The target was a PsbP C-terminal domain-containing protein from Hymenobacter.

Target sequence: MRYLLRFLILLFLTLPAAAQKYNTALGTAPAGFRWQALPDIKAAMPLPEGWYYKADGQKGATTYFLTRDEIGESGEFQTGASLNVVRKVKAKTGRQAADYAELLMLRTGFGPGQQQLDKTSSVDGPFYKRAVRYREAPSEAEPRVVYQMALANAKTDTLYLLTFESPEKDWAEAWKLGEVMLRELVLDARL

Starting nanobody, numbered sequentially along the chain: EVQLVESGGGVVQPGGSLRLSCAASGFTVSFFVMAWYRQAAGIERELIASIFGGRSKDYVDSVKGRFTISRDNSENTMYLQMNSLRAEDTGLYYCARFDLFRSLKRYWGQGTLVTVSS

All structures and binding effects described here were computed, not measured.

## Design 1

Here the starting binder served as the template for two substitutions, phenylalanine 52 to glutamate and arginine 102 to phenylalanine. Predicted binding was greatly diminished, and no reliable pose emerged. Phe52 had rested against target Val86, Lys92 and Thr93, while Arg102 had formed salt bridges with target Glu136 and Glu165 and a hydrogen bond with Tyr134. Phenylalanine cannot replace those polar bonds, although the two substitutions' effects were not separated.

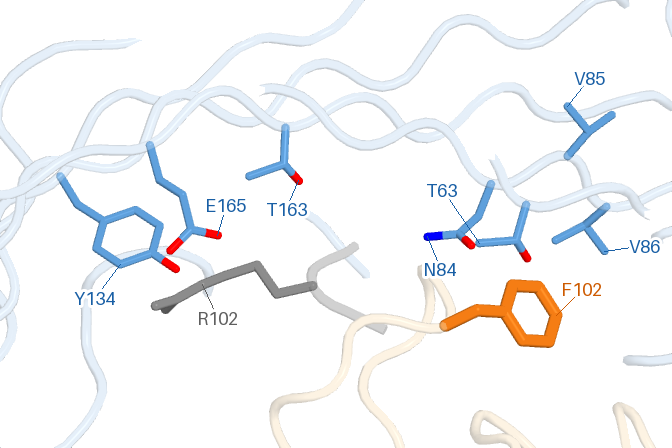
Arginine 102 to phenylalanine, laid onto the template's pose, with the old side chain gray, the new one orange and target residues, including Tyr134 and Glu165, blue. Each close-up shows one of several predicted models, with close polar atoms joined by dashes; the discussion ignores those that don't recur across predictions.

## Design 2

The phenylalanine 31 to leucine variant was predicted to bind more tightly than the template, and replaced it. At this CDR1 position, both residues made a backbone hydrogen bond to target Tyr100 and lay against Tyr100 and Leu103, so the contacts did not explain the gain.

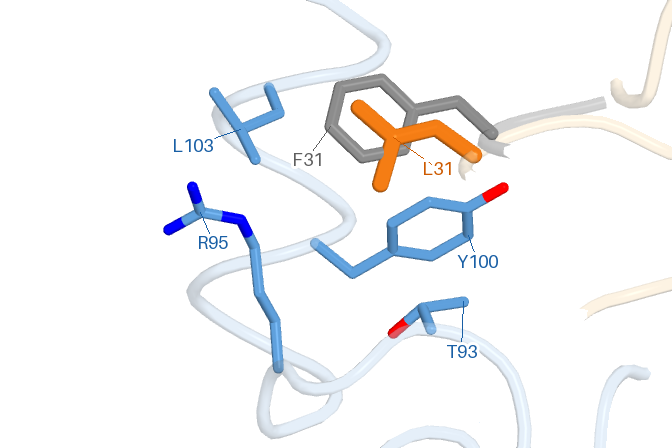
Phenylalanine 31 to leucine, with target Tyr100 and Leu103.

## Design 3

After substitution of phenylalanine 101 to proline, the binder was expected to bind far more loosely, and could not be placed with confidence. Phe101, in CDR3, had nestled among target Leu104, Met105, Gln148, Met149, Ala150 and Leu161, its backbone hydrogen-bonded to Ser82. Proline, lacking both the aromatic ring and a backbone NH, probably suited this largely hydrophobic site poorly.

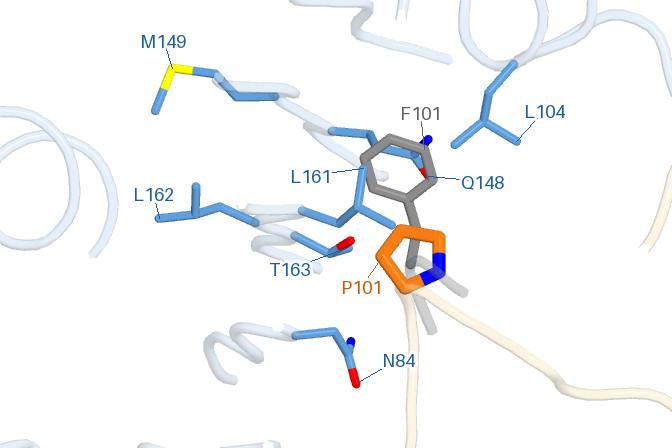
Phenylalanine 101 to proline, with target Gln148, Met149 and Leu161.

## Design 4

Here serine 103 to phenylalanine was examined. Predicted binding was essentially unaffected, and the template was kept. The CDR3 serine had grazed target Thr63 and Phe65; the ring lay against Thr63 and Asn84, apparently finding room but no advantage.

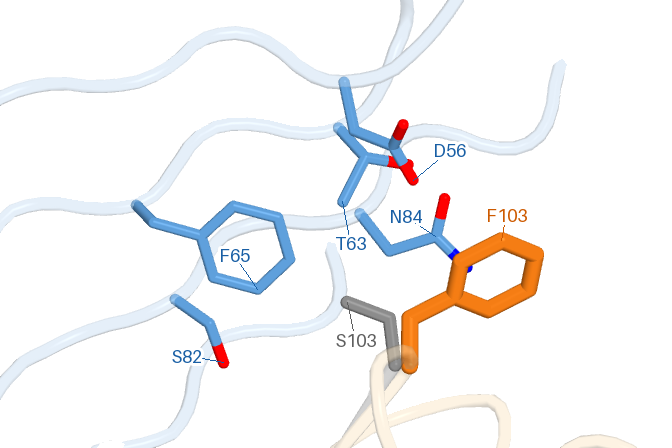
Serine 103 to phenylalanine, with target Thr63, Phe65 and Asn84.

## Design 5

The variant combining phenylalanine 101 to glutamine with arginine 102 to threonine was predicted to bind far more weakly than the template. It had no dependable pose. The likely cause was the joint loss of the ring's hydrophobic packing and the charge that paired with target Glu136 and Glu165.

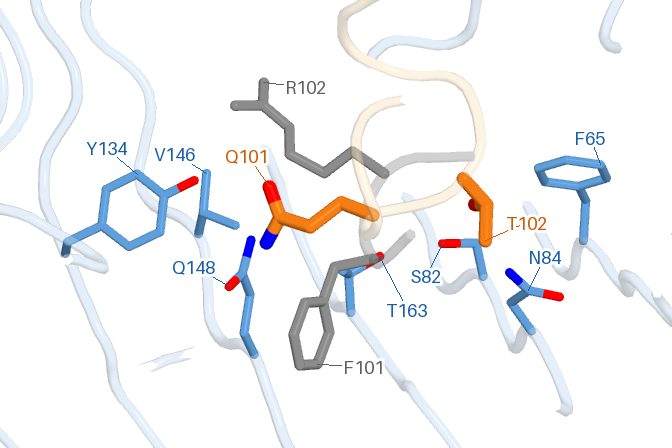
Phenylalanine 101 to glutamine and arginine 102 to threonine, laid onto the template's pose, with target Tyr134, Gln148 and Thr163.

## Design 6

After arginine 55 to glutamate and lysine 105 to arginine, the binder was expected to bind more tightly, and both substitutions entered the template. Position 55, in CDR2, made no steady contact in either form. In CDR3, Lys105 had only brushed target Glu136 in the preceding template, whereas arginine formed a salt bridge with it. Its longer reach may have helped, but neither substitution was tested alone.

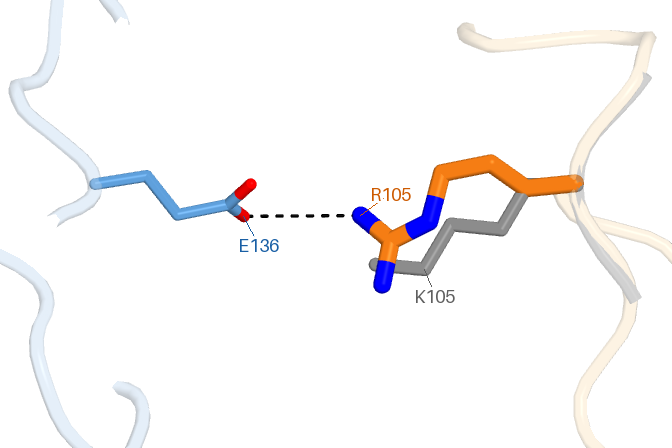
Lysine 105 to arginine, with target Glu136.

## Design 7

Here leucine 100 to methionine and serine 103 to proline, both in CDR3, were examined. Predicted binding was enhanced, and this design became the template. Met100 kept the backbone hydrogen bond to target Asn84 and contact with target Leu104, but lost leucine's packing against target Tyr100 and Leu161. Binder Phe101 also lost its bond to target Ser82. Pro103, however, settled against target Thr63 and Phe65, which serine had scarcely reached, and may have stiffened the loop.

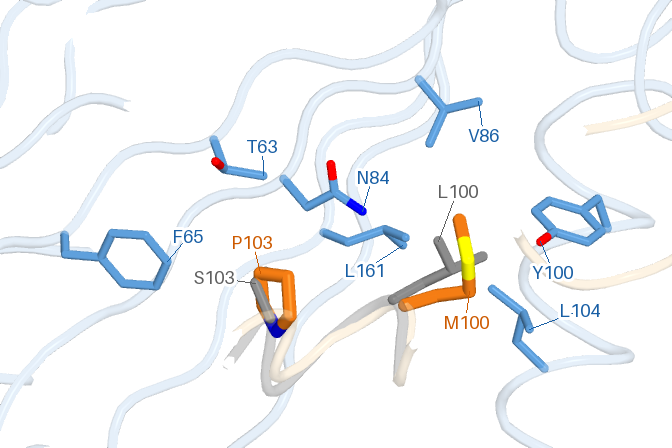
Leucine 100 to methionine and serine 103 to proline, with target Thr63, Phe65, Asn84 and Leu104.

## Design 8

The variant with phenylalanine 32 to leucine and serine 56 to arginine was predicted to bind more weakly than the template. In CDR1, Phe32 had pressed against target Leu104, which the smaller leucine only skimmed. In CDR2, Arg56 traded serine's faint contact with target Lys92 for packing against Lys59 and a hydrogen bond to its backbone. The lost ring may have outweighed these additions.

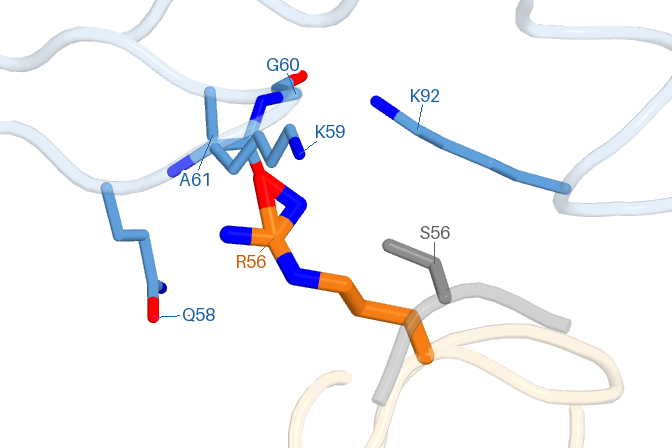
Serine 56 to arginine, with target Lys59 and Lys92.

## Design 9

After phenylalanine 52 to arginine and leucine 104 to aspartate, the binder was expected to bind far more loosely. Arg52, in CDR2, lost the packing against target Val86, Lys92 and Thr93. Asp104, in CDR3, put a charge against target Phe65 and Phe77 and near the like-charged Glu165, probably an unfavorable setting. The pose shifted, and binder Leu31 lost its hydrogen bond to target Tyr100.

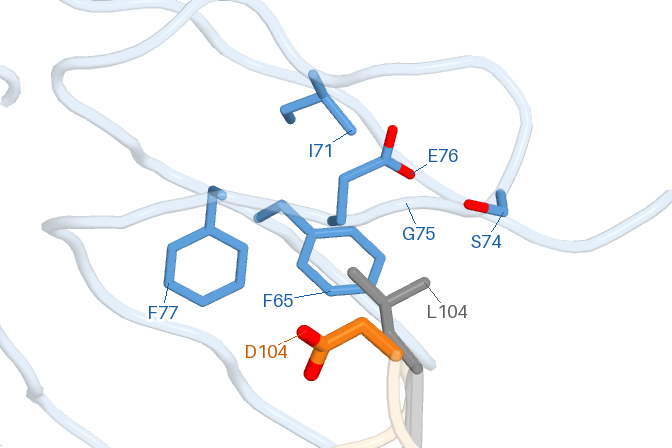
Leucine 104 to aspartate, with target Phe65, Gly75 and Phe77.

## Design 10

Here threonine 28 to serine and phenylalanine 32 to tyrosine, both in CDR1, were examined. Predicted binding was little affected, and neither was retained. Position 28 had no steady contact either way, and Tyr32 preserved the aromatic packing against target Leu104.

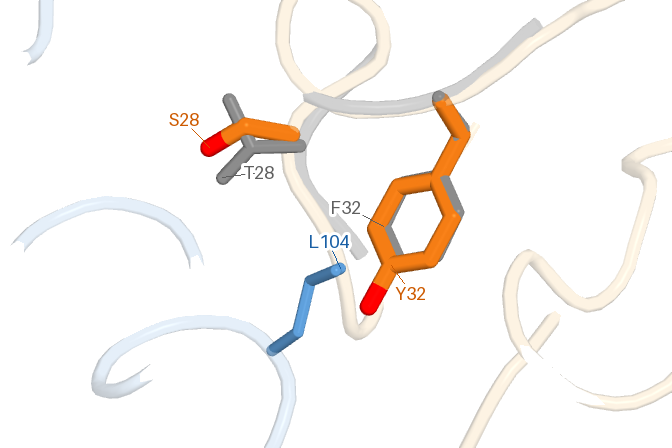
Phenylalanine 32 to tyrosine and threonine 28 to serine, with target Leu104.

## Design 11

The variant with serine 56 to tryptophan and arginine 102 to valine was predicted to bind more weakly than the template. Trp56 gained packing against target Lys88, Ala91 and Lys92. Val102, however, lost the bonds to target Tyr134, Glu136 and Glu165, and binder Phe101 lost a backbone hydrogen bond to target Thr163. The added packing apparently could not replace this polar network.

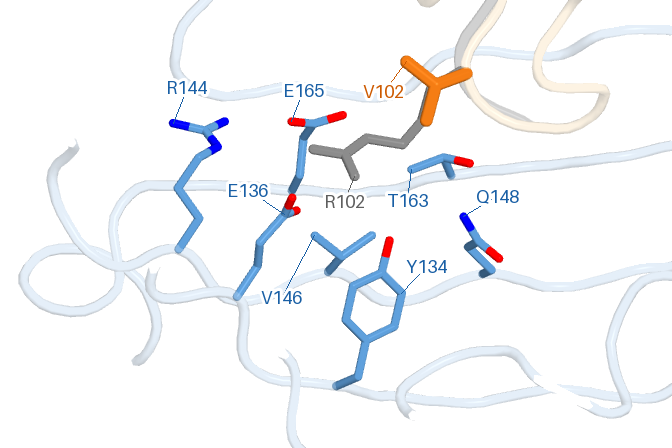
Arginine 102 to valine, with target Tyr134, Glu136 and Glu165.

## Design 12

After phenylalanine 52 to aspartate and phenylalanine 98 to tryptophan, the binder was expected to bind much as before, so the template stood. Asp52 gave up the ring's packing, but binder Gly53 gained a backbone-to-backbone hydrogen bond with target Lys92. This may have compensated, together with renewed contacts from binder Met100 and Phe101 to target Leu161 and Ser82, respectively. Position 98, in CDR3, made no steady contact.

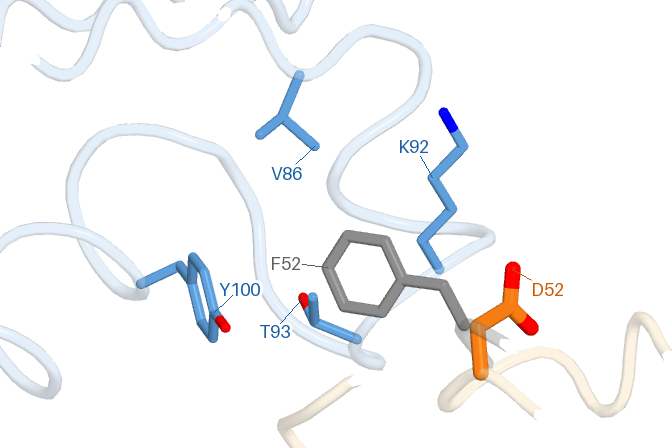
Phenylalanine 52 to aspartate, with target Val86, Lys92 and Thr93.

## Design 13

Here arginine 102 to leucine and arginine 105 to aspartate were examined. Predicted binding was greatly diminished, leaving no trustworthy pose. Both arginines had paired with target Glu136, and Arg102 also with Glu165. Removing both positive charges and adding a negative one probably turned attraction into repulsion.

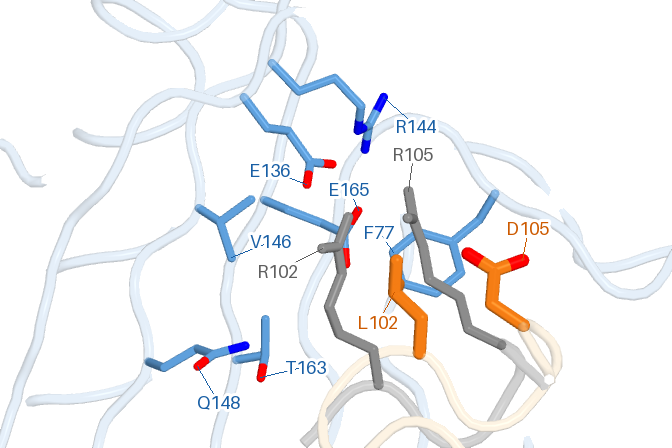
Arginine 102 to leucine and arginine 105 to aspartate, laid onto the template's pose, with target Glu136, Arg144 and Glu165.

## Design 14

The methionine 100 to leucine variant was predicted to bind about as well as the template, which was kept. Leucine maintained the bond to target Asn84 and recovered packing against target Tyr100 and Leu161. Because this reversal cost little, proline 103 probably accounted for the gain in design 7.

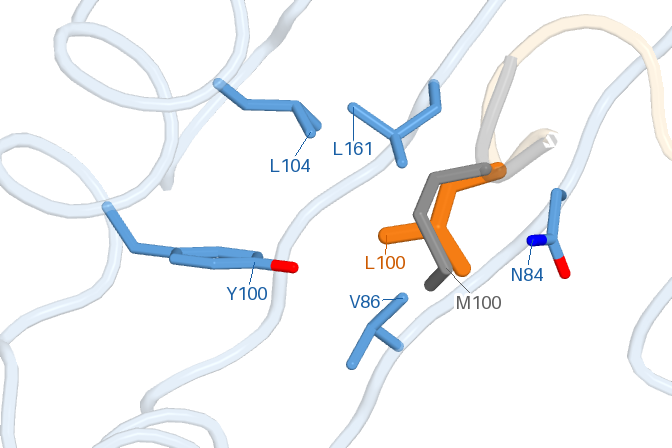
Methionine 100 to leucine, with target Asn84, Tyr100, Leu104 and Leu161.

## Design 15

After phenylalanine 98 to histidine and arginine 105 to tyrosine, the binder was expected to bind much as before, and neither substitution was adopted. His98 made no steady contact. Tyr105 lost the salt bridge to target Glu136 but also removed a positive charge near target Arg144, effects that may have cancelled.

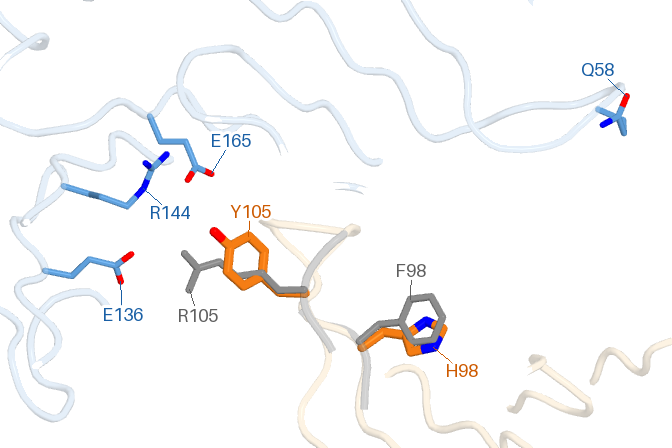
Arginine 105 to tyrosine and phenylalanine 98 to histidine, with target Glu136, Arg144 and Glu165.

## Design 16

Here phenylalanine 101 to tyrosine was examined. Predicted binding was diminished. Tyrosine gained a backbone hydrogen bond to target Ser82 and contact with target Leu104, but lost packing against target Met105, Met149, Ala150 and Leu162. The largely nonpolar pocket seemed to accommodate the hydroxyl poorly.

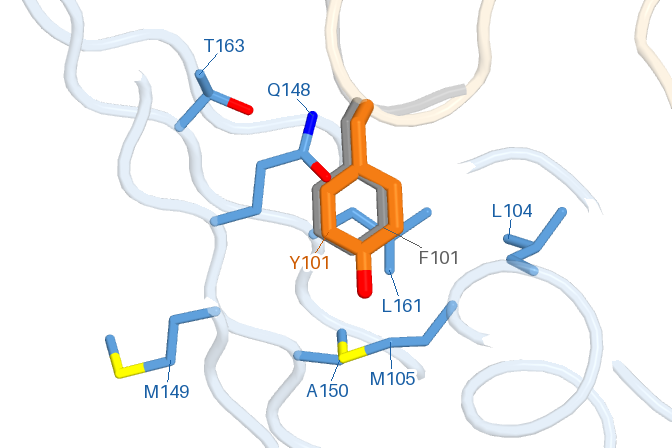
Phenylalanine 101 to tyrosine, with target Met105, Met149, Ala150 and Leu161.

## Design 17

The methionine 100 to tyrosine variant was predicted to bind far more weakly than the template. The new residue kept the bond to target Asn84 and added packing and a hydrogen bond with target Tyr100, while binder Phe52 lost contact with target Val86. These contacts did not explain so large a decline, though crowding by the ring was possible.

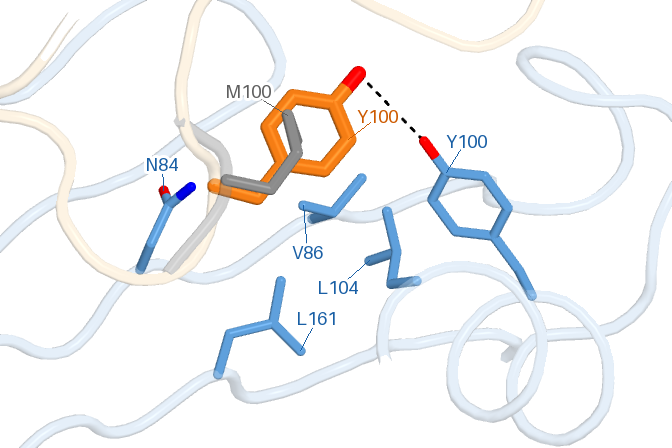
Methionine 100 to tyrosine, with target Asn84, Val86 and Tyr100.

## Design 18

After phenylalanine 98 to glutamate, the binder was expected to bind much as before, and the template was unchanged. Neither residue steadily engaged the target, which probably explained why aromatic and charged side chains alike were tolerated here.

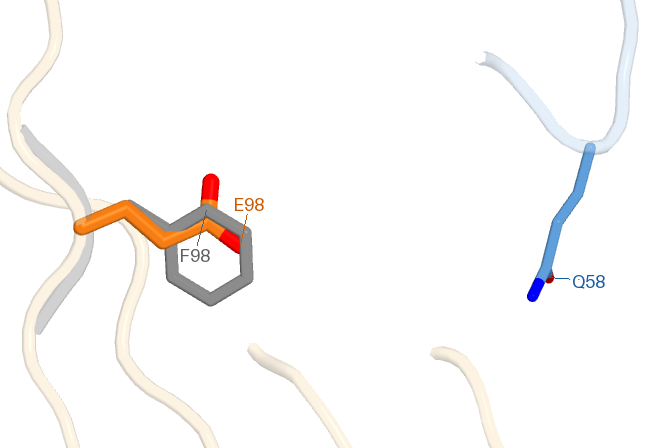
Phenylalanine 98 to glutamate, with target Gln58.

## What the predictions favored

Design 7 was the best overall, with far better predicted binding than the start and a confidently modelled interface. It carried the substituted residues Leu31, Glu55, Met100, Pro103 and Arg105.

Final sequence: EVQLVESGGGVVQPGGSLRLSCAASGFTVSLFVMAWYRQAAGIERELIASIFGGESKDYVDSVKGRFTISRDNSENTMYLQMNSLRAEDTGLYYCARFDMFRPLRRYWGQGTLVTVSS

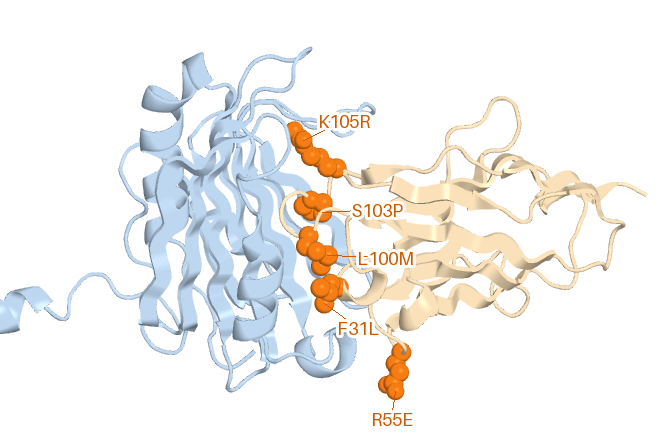
The final complex, with the target pale blue, the binder pale orange and side chains differing from the start as orange spheres.

The predictions favored an interface carried by CDR3: methionine or leucine at binder position 100, phenylalanine at 101 for the hydrophobic pocket, and arginine at 102 for target Glu136 and Glu165. Proline at 103 and leucine at 104 appeared to suit the surface around target Phe65. In CDR1, leucine was preferred to phenylalanine at 31, and an aromatic ring probably helped at 32. Position 98 was permissive, while 52 and 105 tolerated some changes.

The predictions argued against tyrosine at 100, tyrosine or proline at 101 and, on the evidence of paired substitutions only, replacing Arg102 or putting aspartate at 104 or 105, near the target's glutamates.